# Antibody Fv variants against a DUF6894 family protein

The target is a DUF6894 family protein from an unclassified Bradyrhizobium: MIRYYFDVVIDDDVTVDEEGELLLDVGSARQEASRTLAEIARDDLRLERTIAHLSIIMRTAKGPVCEVIFEWDPKSLQ

The starting Fv, with its heavy chain (HC) and light chain (LC) each numbered sequentially: VH: EVTLKESGPALVKPTQTLTLTCTFSGFLNDNQIGTLGWIRQPPGKALEWLANINYDDEKHYNPSLKNRLTISKDTSKNQVVLTMTNMDPVDTATYYCARARLYIFEVWGQGTMVTVSS VL: DIQMTQSPSSLSASVGDRVTITCLASEDILNLLAWYQQKPGKAPKLLIYAASLLASGVPSRFSGSGSGTDYTLTISSLQPEDFATYYCQQHYSRSLTFGGGTKVEIK

Predicted structure:
């Protein structure tokens, strides 16, 4: 198992994850990141907030490994 | 496609105020504008960050230049304006407008050369 | 202000060589480090952000590594189109700073 850190990016602000989570592999970590993003997006809709960008930078002890981006269809807002 | 274009004078006399305008297009809505910034580069020298303005009008300035810089945004005109007072020949540079995400500049204008001389 | 010290200031290399460029920050920037490529007469182009993440469309021969204060850009097999000046930039602080640049000349 590898410790993965999930730094949350909202617009231009990064919230660094100092605890991390032990997960089996990068696939499990991407699933966890995607689930967390969906929860944040759902909570923002319930609070009626506007967010221009939402993502997670996934890290290990060796540094960042990928960015998981939550994307809106901008055409659906028109 | 997001595009940025700088405009302003090519020549400025010492002590004058420089006003640069960045015109942007290609955003589908105001939520996607993000942060716009200005970076300059003297001929043959390194990049120097000047100022950023984000979509909610929060502003940040290079501390060494902050008393000379003002950044503002008018989204109804698709423009960001940089004003720099008391110009000096050492301020001769190419001035770039750029769009930032995570405070990294992903989209750059072509730049505009500003010469400061008598 | 976070100072970025980039080395070497210039280098010459042959096509196919492995090229390494170093960037030192005056304090921990928590992997929030970008690399740009700039060709003469052109605006910079983003290569790498968050120390090791490739920007869209960037060839895989470019890679970034490092942590804390010490960061590295590597070009695994230099190509003729890689002749350029390379800049690092910390994106940790709202007061952004660039390194002094590294000019890569292909011999």
């Amino acid at each position: 198992m590898i410790r993965y850190y999930f730094d949350v990016v909202i617009d231009d602000d990064v919230t660094v994850d100092e605890e991390g989570e032990l997960l089996l592999d990068v696939g499990s970590a991407r699933q966890e990141a995607s689930r967390t993003l969906a929860e944040i997006a759902r909570d923002d809709l319930r609070l009626e907030r506007t967010i221009a960008h939402l993502s997670i930078i996934m890290r290990t002890a060796k540094g960042p490994v990928c960015e998981v981006i939550f994307e809106w269809d901008p055409k659906s807002l028109q | 496609e997001v595009t940025l274009k700088e405009s302003g004078p090519a020549l400025v006399k010492p002590t004058q105020t420089l006003t640069l305008t960045c015109t942007f297009s290609g955003f589908l809505n105001d939520n996607q504008i993000g942060t716009l910034g200005w970076i300059r580069q003297p001929p043959g020298k390194a990049l120097e960050w000047l100022a950023n303005i984000n979509y909610d009008d929060e502003k940040h300035y290079n501390p060494s230049l902050k008393n000379r810089l003002t950044i503002s945004k008018d989204t109804s005109k698709n423009q960001v304006v940089l004003t720099m007072t008391n110009m000096d020949p050492v301020d001769t540079a190419t001035y770039y407008c750029a769009r930032a995400r995570l405070y990294i500049f992903e989209v750059w204008g072509q730049g505009t050369m500003v010469t400061v001389s008598s | 202000d976070i100072q970025m010290t980039q080395s070497p200031s210039s280098l010459s290399a042959s096509v196919g060589d492995r090229v390494t460029i170093t960037c030192l920050a005056s304090e921990d920037i928590l992997n929030l480090l970008a690399w740009y490529q700039q060709k003469p007469g052109k605006a910079p182009k983003l290569l790498i952000y968050a120390a090791s993440l490739l920007a869209s469309g960037v060839p895989s021969r470019f890679s970034g590594s490092g942590s804390g204060t010490d960061y590295t850009l590597t070009i695994s097999s230099l190509q003729p189109e890689d002749f350029a000046t390379y800049y690092c930039q910390q994106h940790y602080s709202r007061s952004l700073t660039f390194g002094g640049g590294t000019k890569v000349e292909i011999k």

Binding has not been measured, and every structure and effect described here comes from computational prediction.

## Round 1. What does HC N54Y/LC N31M do to the starting design?

The pair is predicted to impair binding. Beforehand, HC N54 in CDR-H2 only grazes target D12, and LC N31 in CDR-L1 rests against target P64. The variant cannot be placed reliably on the target, so its contacts offer no explanation. The start remains the running best.

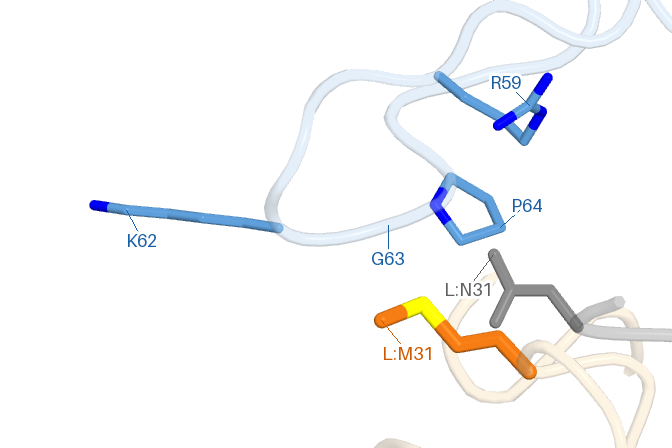
LC N31M near target R59 and P64, with the old side chain in gray, the new one in orange and target residues in blue. Here and below, any dashes link polar atoms that lie close in one sampled model; the discussion ignores those that don't recur across predictions.

## Round 2. How does HC N31I/R101Y/Y103Q fare?

It ranks lower than the start and is set aside. HC N31 in CDR-H1 originally touches target T50. In CDR-H3, HC Y103 lies against target D12, while HC R101 hydrogen-bonds to target H53 and forms a salt bridge with target E67. Tyrosine cannot supply that positive charge, a plausible cost, though the variant's binding position is uncertain.

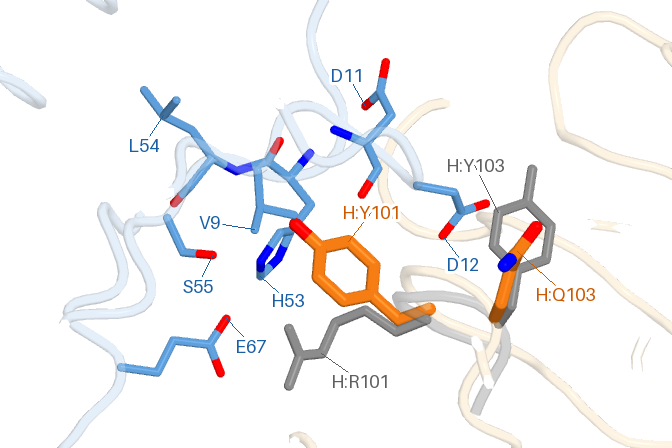
HC R101Y/Y103Q, overlaid on the earlier design's pose, with target D12, H53 and E67.

## Round 3. What happens with HC N31I/Y103L?

These replacements are predicted to improve binding greatly, and both enter the running best. HC I31 packs against target A52, where the asparagine met target T50, and HC L103 keeps the contact with target D12. The unchanged HC Y55 gains a hydrogen bond to the target T50 backbone and also meets target A52.

Nonpolar isoleucine may suit the alanine's methyl group, and the smaller leucine may let the loops settle, but neither effect is isolated. HC N31I also appears in round 2, so its company matters.

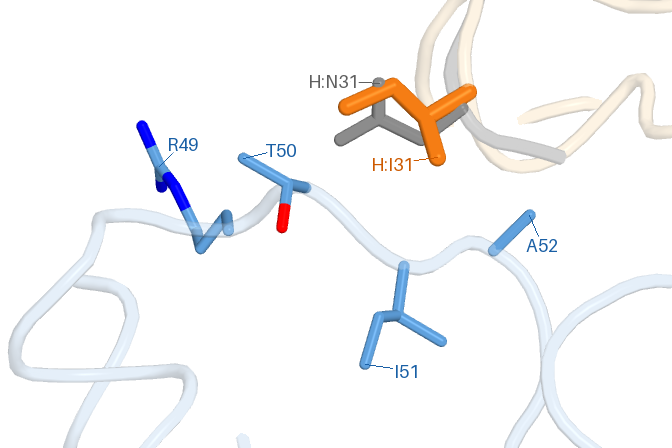
HC N31I beside target R49, T50, I51 and A52.

## Round 4. Where does HC I31L with LC L53M/R94Y rank?

It ranks far lower than the running best. There, HC I31 meets target A52, LC L53 in CDR-L2 lies along target P64, V65 and C66, and LC R94 in CDR-L3 forms a salt bridge with target D13. No dependable pose emerges for the variant. The lost charge could be responsible, as could the altered nonpolar shapes.

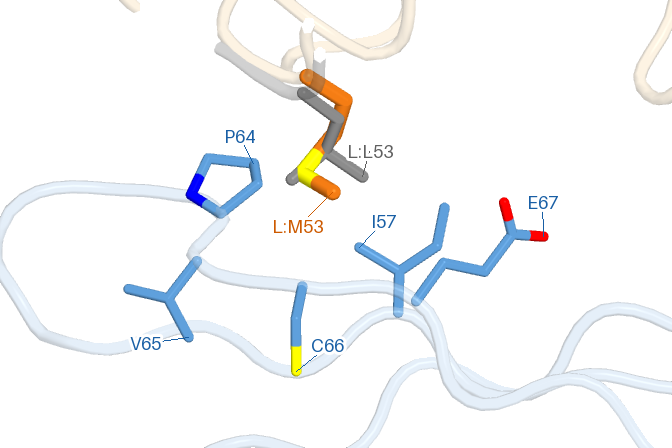
LC L53M with target P64, V65 and C66.

## Round 5. What is the effect of HC L103V with LC Y49A/R94S?

Binding is predicted to be severely impaired. LC Y49, a framework residue, leans on target E67 and hydrogen-bonds to it, and alanine has neither its ring nor its hydroxyl. The other replacements shorten the side chain at target D12 and remove the charge facing target D13. With the new pose unresolved, any of these losses may contribute.

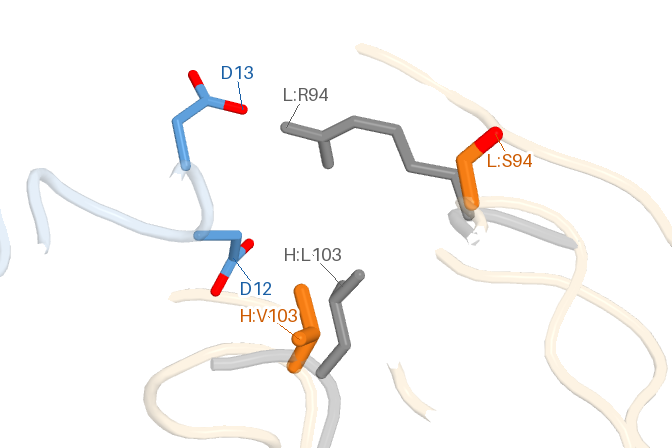
HC L103V/LC R94S, superimposed on the earlier design's pose, with target D12 and D13.

## Round 6. How does LC A50T/R94S compare with the running best?

This variant ranks lower. LC A50 in CDR-L2 hardly reaches target I57 and P64, whereas threonine packs against both. LC S94, however, makes no lasting contact in place of the salt bridge to target D13. The added packing probably fails to make up for the lost charge pair.

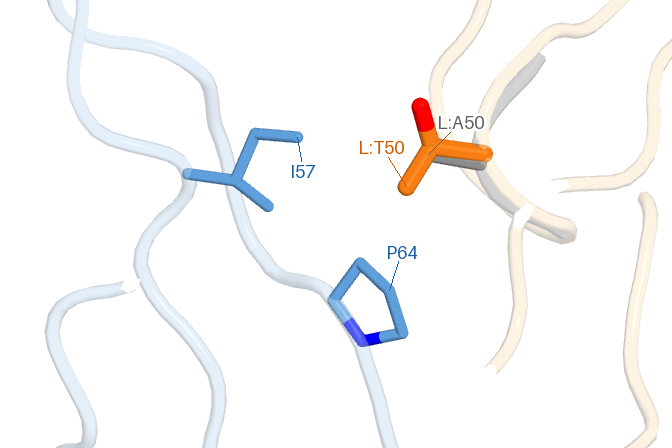
LC A50T next to target I57 and P64.

## Round 7. What follows from HC I31S with LC Y49V/L53W?

The combination is predicted to impair binding sharply. Serine offers target A52 less nonpolar surface, valine cannot keep the side-chain hydrogen bond to target E67, and tryptophan may crowd target P64 through C66. These are inferences from the old contacts, since the variant has no trustworthy placement.

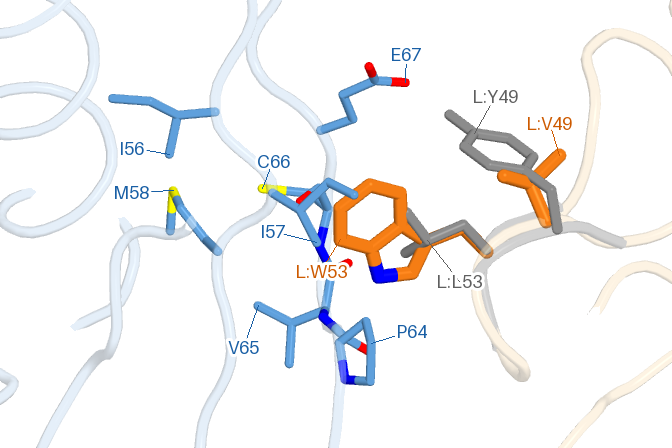
LC Y49V/L53W, laid over the earlier design's pose, with target P64, V65, C66 and E67.

## Round 8. What does LC Y49K/S52L do?

It ranks much lower. In the running best, LC Y49 hydrogen-bonds to target E67, and LC S52 in CDR-L2 to the backbone of target P64. Leucine lacks the hydroxyl for that backbone bond. Lysine could in principle pair with the glutamate, but the modelled complex is too uncertain to show whether it does.

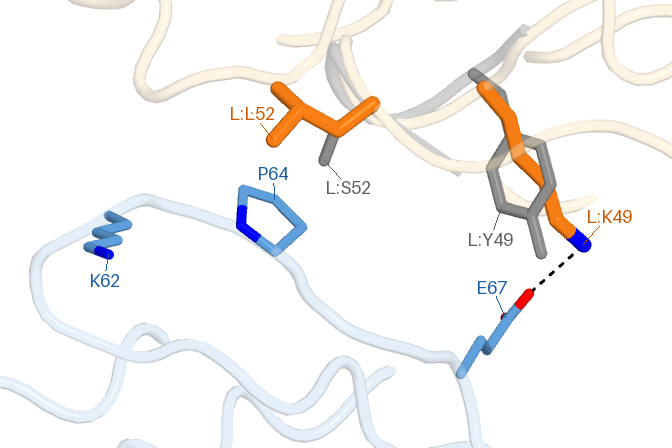
LC Y49K/S52L near target K62, P64 and E67.

## Round 9. How does HC I31W/L103H with LC A50K turn out?

A large impairment of binding is predicted. Rings replace the aliphatic side chains at target A52 and D12, and a long, charged lysine replaces the alanine beside nonpolar target I57 and P64. Crowding or mismatched polarity is plausible, although there is no reliable pose to check either against.

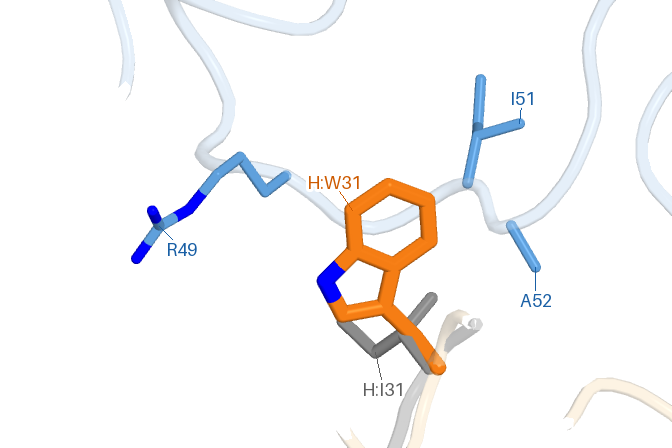
HC I31W, overlaid on the earlier design's pose, with target R49, I51 and A52.

## Round 10. Where does HC R101V/LC Y49H stand?

The pair ranks far lower than the running best. Both original residues engage target E67, HC R101 by a salt bridge and LC Y49 by a hydrogen bond, and the arginine also bonds to target H53. The new arrangement is unclear, but the glutamate may be losing support from both chains at once.

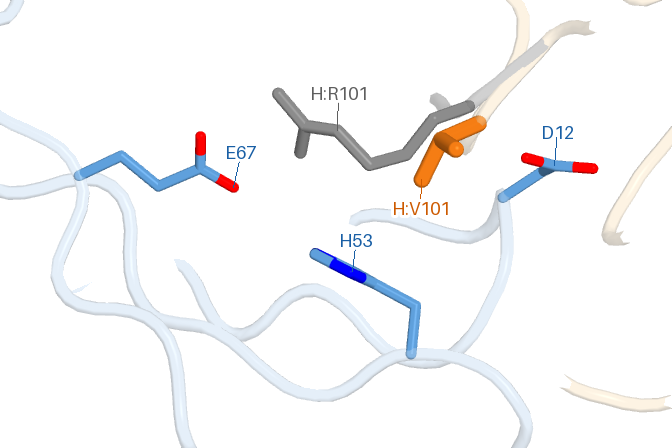
HC R101V, placed on the earlier design's pose, with target D12, H53 and E67.

## Round 11. What comes of LC Y49N/A50I/L53Y?

These replacements are predicted to impair binding heavily. LC Y49, A50 and L53 together face target I57 and the stretch from target P64 to E67. Asparagine may be too short to reach the glutamate, while isoleucine and tyrosine add bulk nearby. The prediction does not settle where this variant sits, so the cause stays open.

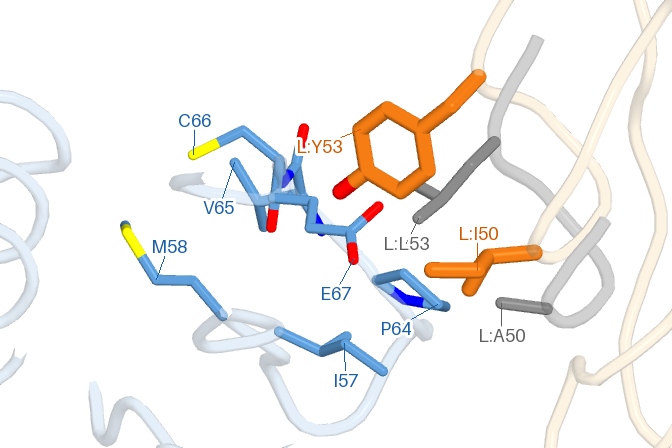
LC A50I/L53Y with target I57 and P64 through E67.

## Round 12. How does LC L32F/L53E rank?

It ranks much lower. LC L32 in CDR-L1 only brushes target V14, while LC L53 covers target P64, V65 and C66. Glutamate would put a negative charge on that largely nonpolar patch, close to acidic target E67. This looks unfavorable, but the new contacts are uncertain and the phenylalanine may share the blame.

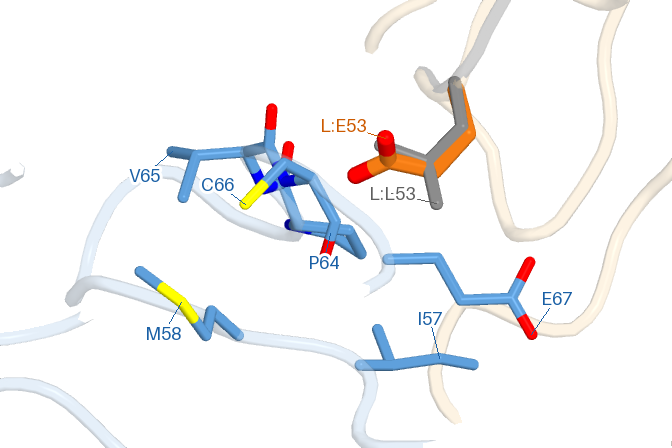
LC L53E, superimposed on the earlier design's pose, with target P64, V65, C66 and E67.

## Round 13. What is the result of HC T35S/L103F?

The pair is predicted to impair binding, leaving the round 3 design as the running best. HC T35 in CDR-H1 hydrogen-bonds to target D12, which serine only skims despite also carrying a hydroxyl. HC F103 still lies against that aspartate, but neighboring HC L102 loses its contact with target V9. The larger ring may shift CDR-H3, or serine may hold its hydroxyl less firmly in place.

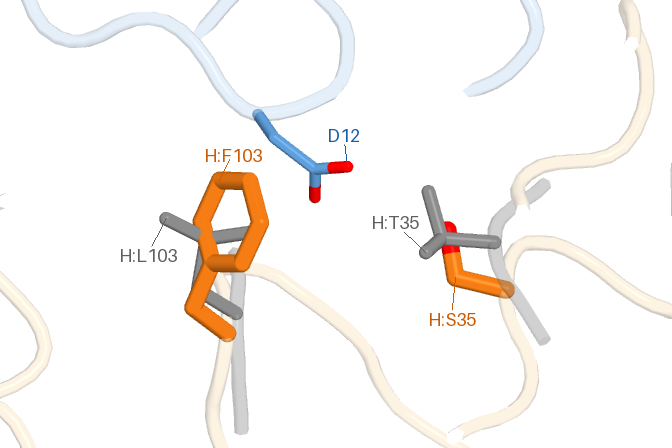
HC T35S/L103F around target D12.

## Round 14. What happens with HC Q32D/D56K and LC N31Y?

The variant ranks far higher and becomes the running best. HC Q32 in CDR-H1 has no stable target contact, whereas HC D32 forms a salt bridge with target R49. LC Y31 keeps the contact with target P64, extends across target D7, I57 and R59, and hydrogen-bonds to target D7. In CDR-H2, HC D56K goes from no lasting contact to a faint one with target D11.

Elsewhere, HC I31 gains packing against target R49 and I51, and LC L30 against target V16. The new charge pair and the tyrosine's reach are the likeliest contributors, though no replacement is tested alone.

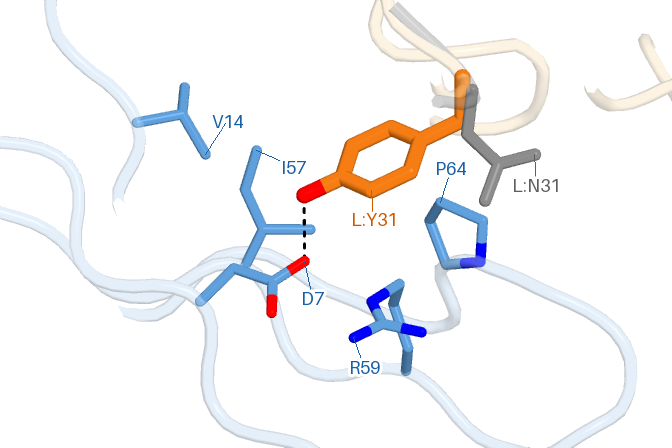
LC N31Y with target D7, I57, R59 and P64.

## Round 15. How does HC L102W/LC R94K fare?

Predicted binding is essentially unchanged, and the running best stays. LC K94 preserves the salt bridge to target D13. HC W102 retains leucine's packing against target V9 and D12 and also reaches target V14 and I57. However, the backbone hydrogen bonds from HC positions 102 and 103 to target D12 disappear, as does the packing of LC L32 against target V14. Gains and losses appear to cancel.

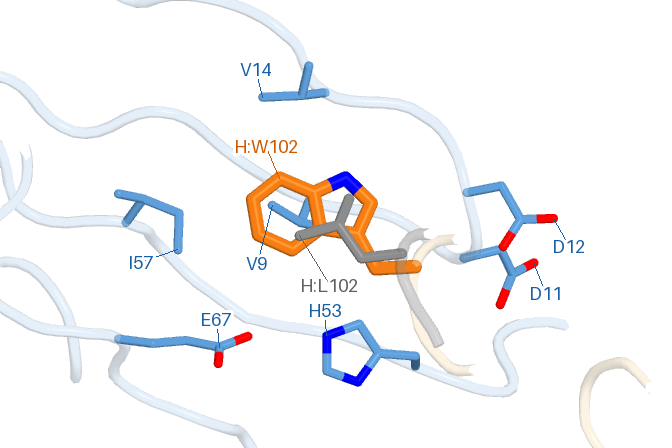
HC L102W among target V9, D12, V14 and I57.

## The best design and what the target wants

The best design is that of round 14, which carries HC N31I/Q32D/D56K/Y103L and LC N31Y. It ranks far higher than the start, and its interface is predicted with confidence.

Its sequences are: VH: EVTLKESGPALVKPTQTLTLTCTFSGFLNDIDIGTLGWIRQPPGKALEWLANINYKDEKHYNPSLKNRLTISKDTSKNQVVLTMTNMDPVDTATYYCARARLLIFEVWGQGTMVTVSS VL: DIQMTQSPSSLSASVGDRVTITCLASEDILYLLAWYQQKPGKAPKLLIYAASLLASGVPSRFSGSGSGTDYTLTISSLQPEDFATYYCQQHYSRSLTFGGGTKVEIK

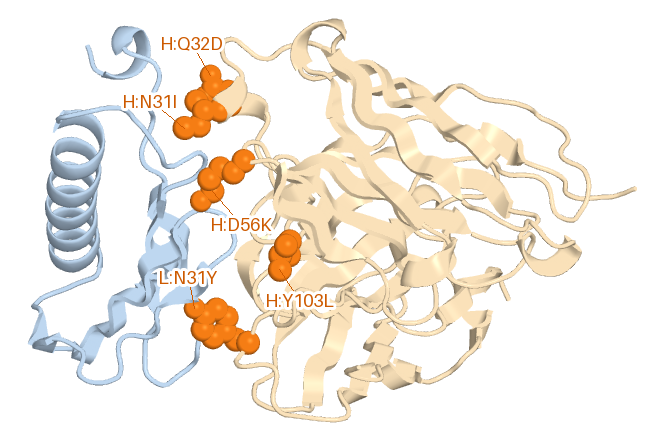
The whole final complex, with the target in pale blue, the binder in pale orange and side chains that differ from the start as orange spheres.

The predictions favor a binder that complements the target's acidic residues. Target E67 takes a positive charge from HC R101 and a hydrogen bond from LC Y49. Target D12 is held by HC T35 and the backbone of HC L102 and L103. Target D13 pairs with a basic side chain at LC 94, either arginine or lysine.

Around these polar contacts, the predictions favor well-fitted packing. Isoleucine at HC 31 and tyrosine at HC 55 meet the target loop from R49 to A52, with an aspartate at HC 32 pairing with target R49. Near target P64, the favored set is a tyrosine at LC 31, a small hydrogen-bonding serine at LC 52 and a leucine at LC 53. Leucines at HC 102, LC 32 and LC 30 cover target V9, V14 and V16, respectively.

The predictions argue against removing the positive charge at HC 101 or LC 94, replacing LC Y49 or L53, or exchanging HC I31 or L103 for a ring. Each of these changes comes with other replacements, so its individual cost is inferred. Extra packing also brings no predicted gain in the variants that give up a salt bridge or backbone hydrogen bonds alongside it.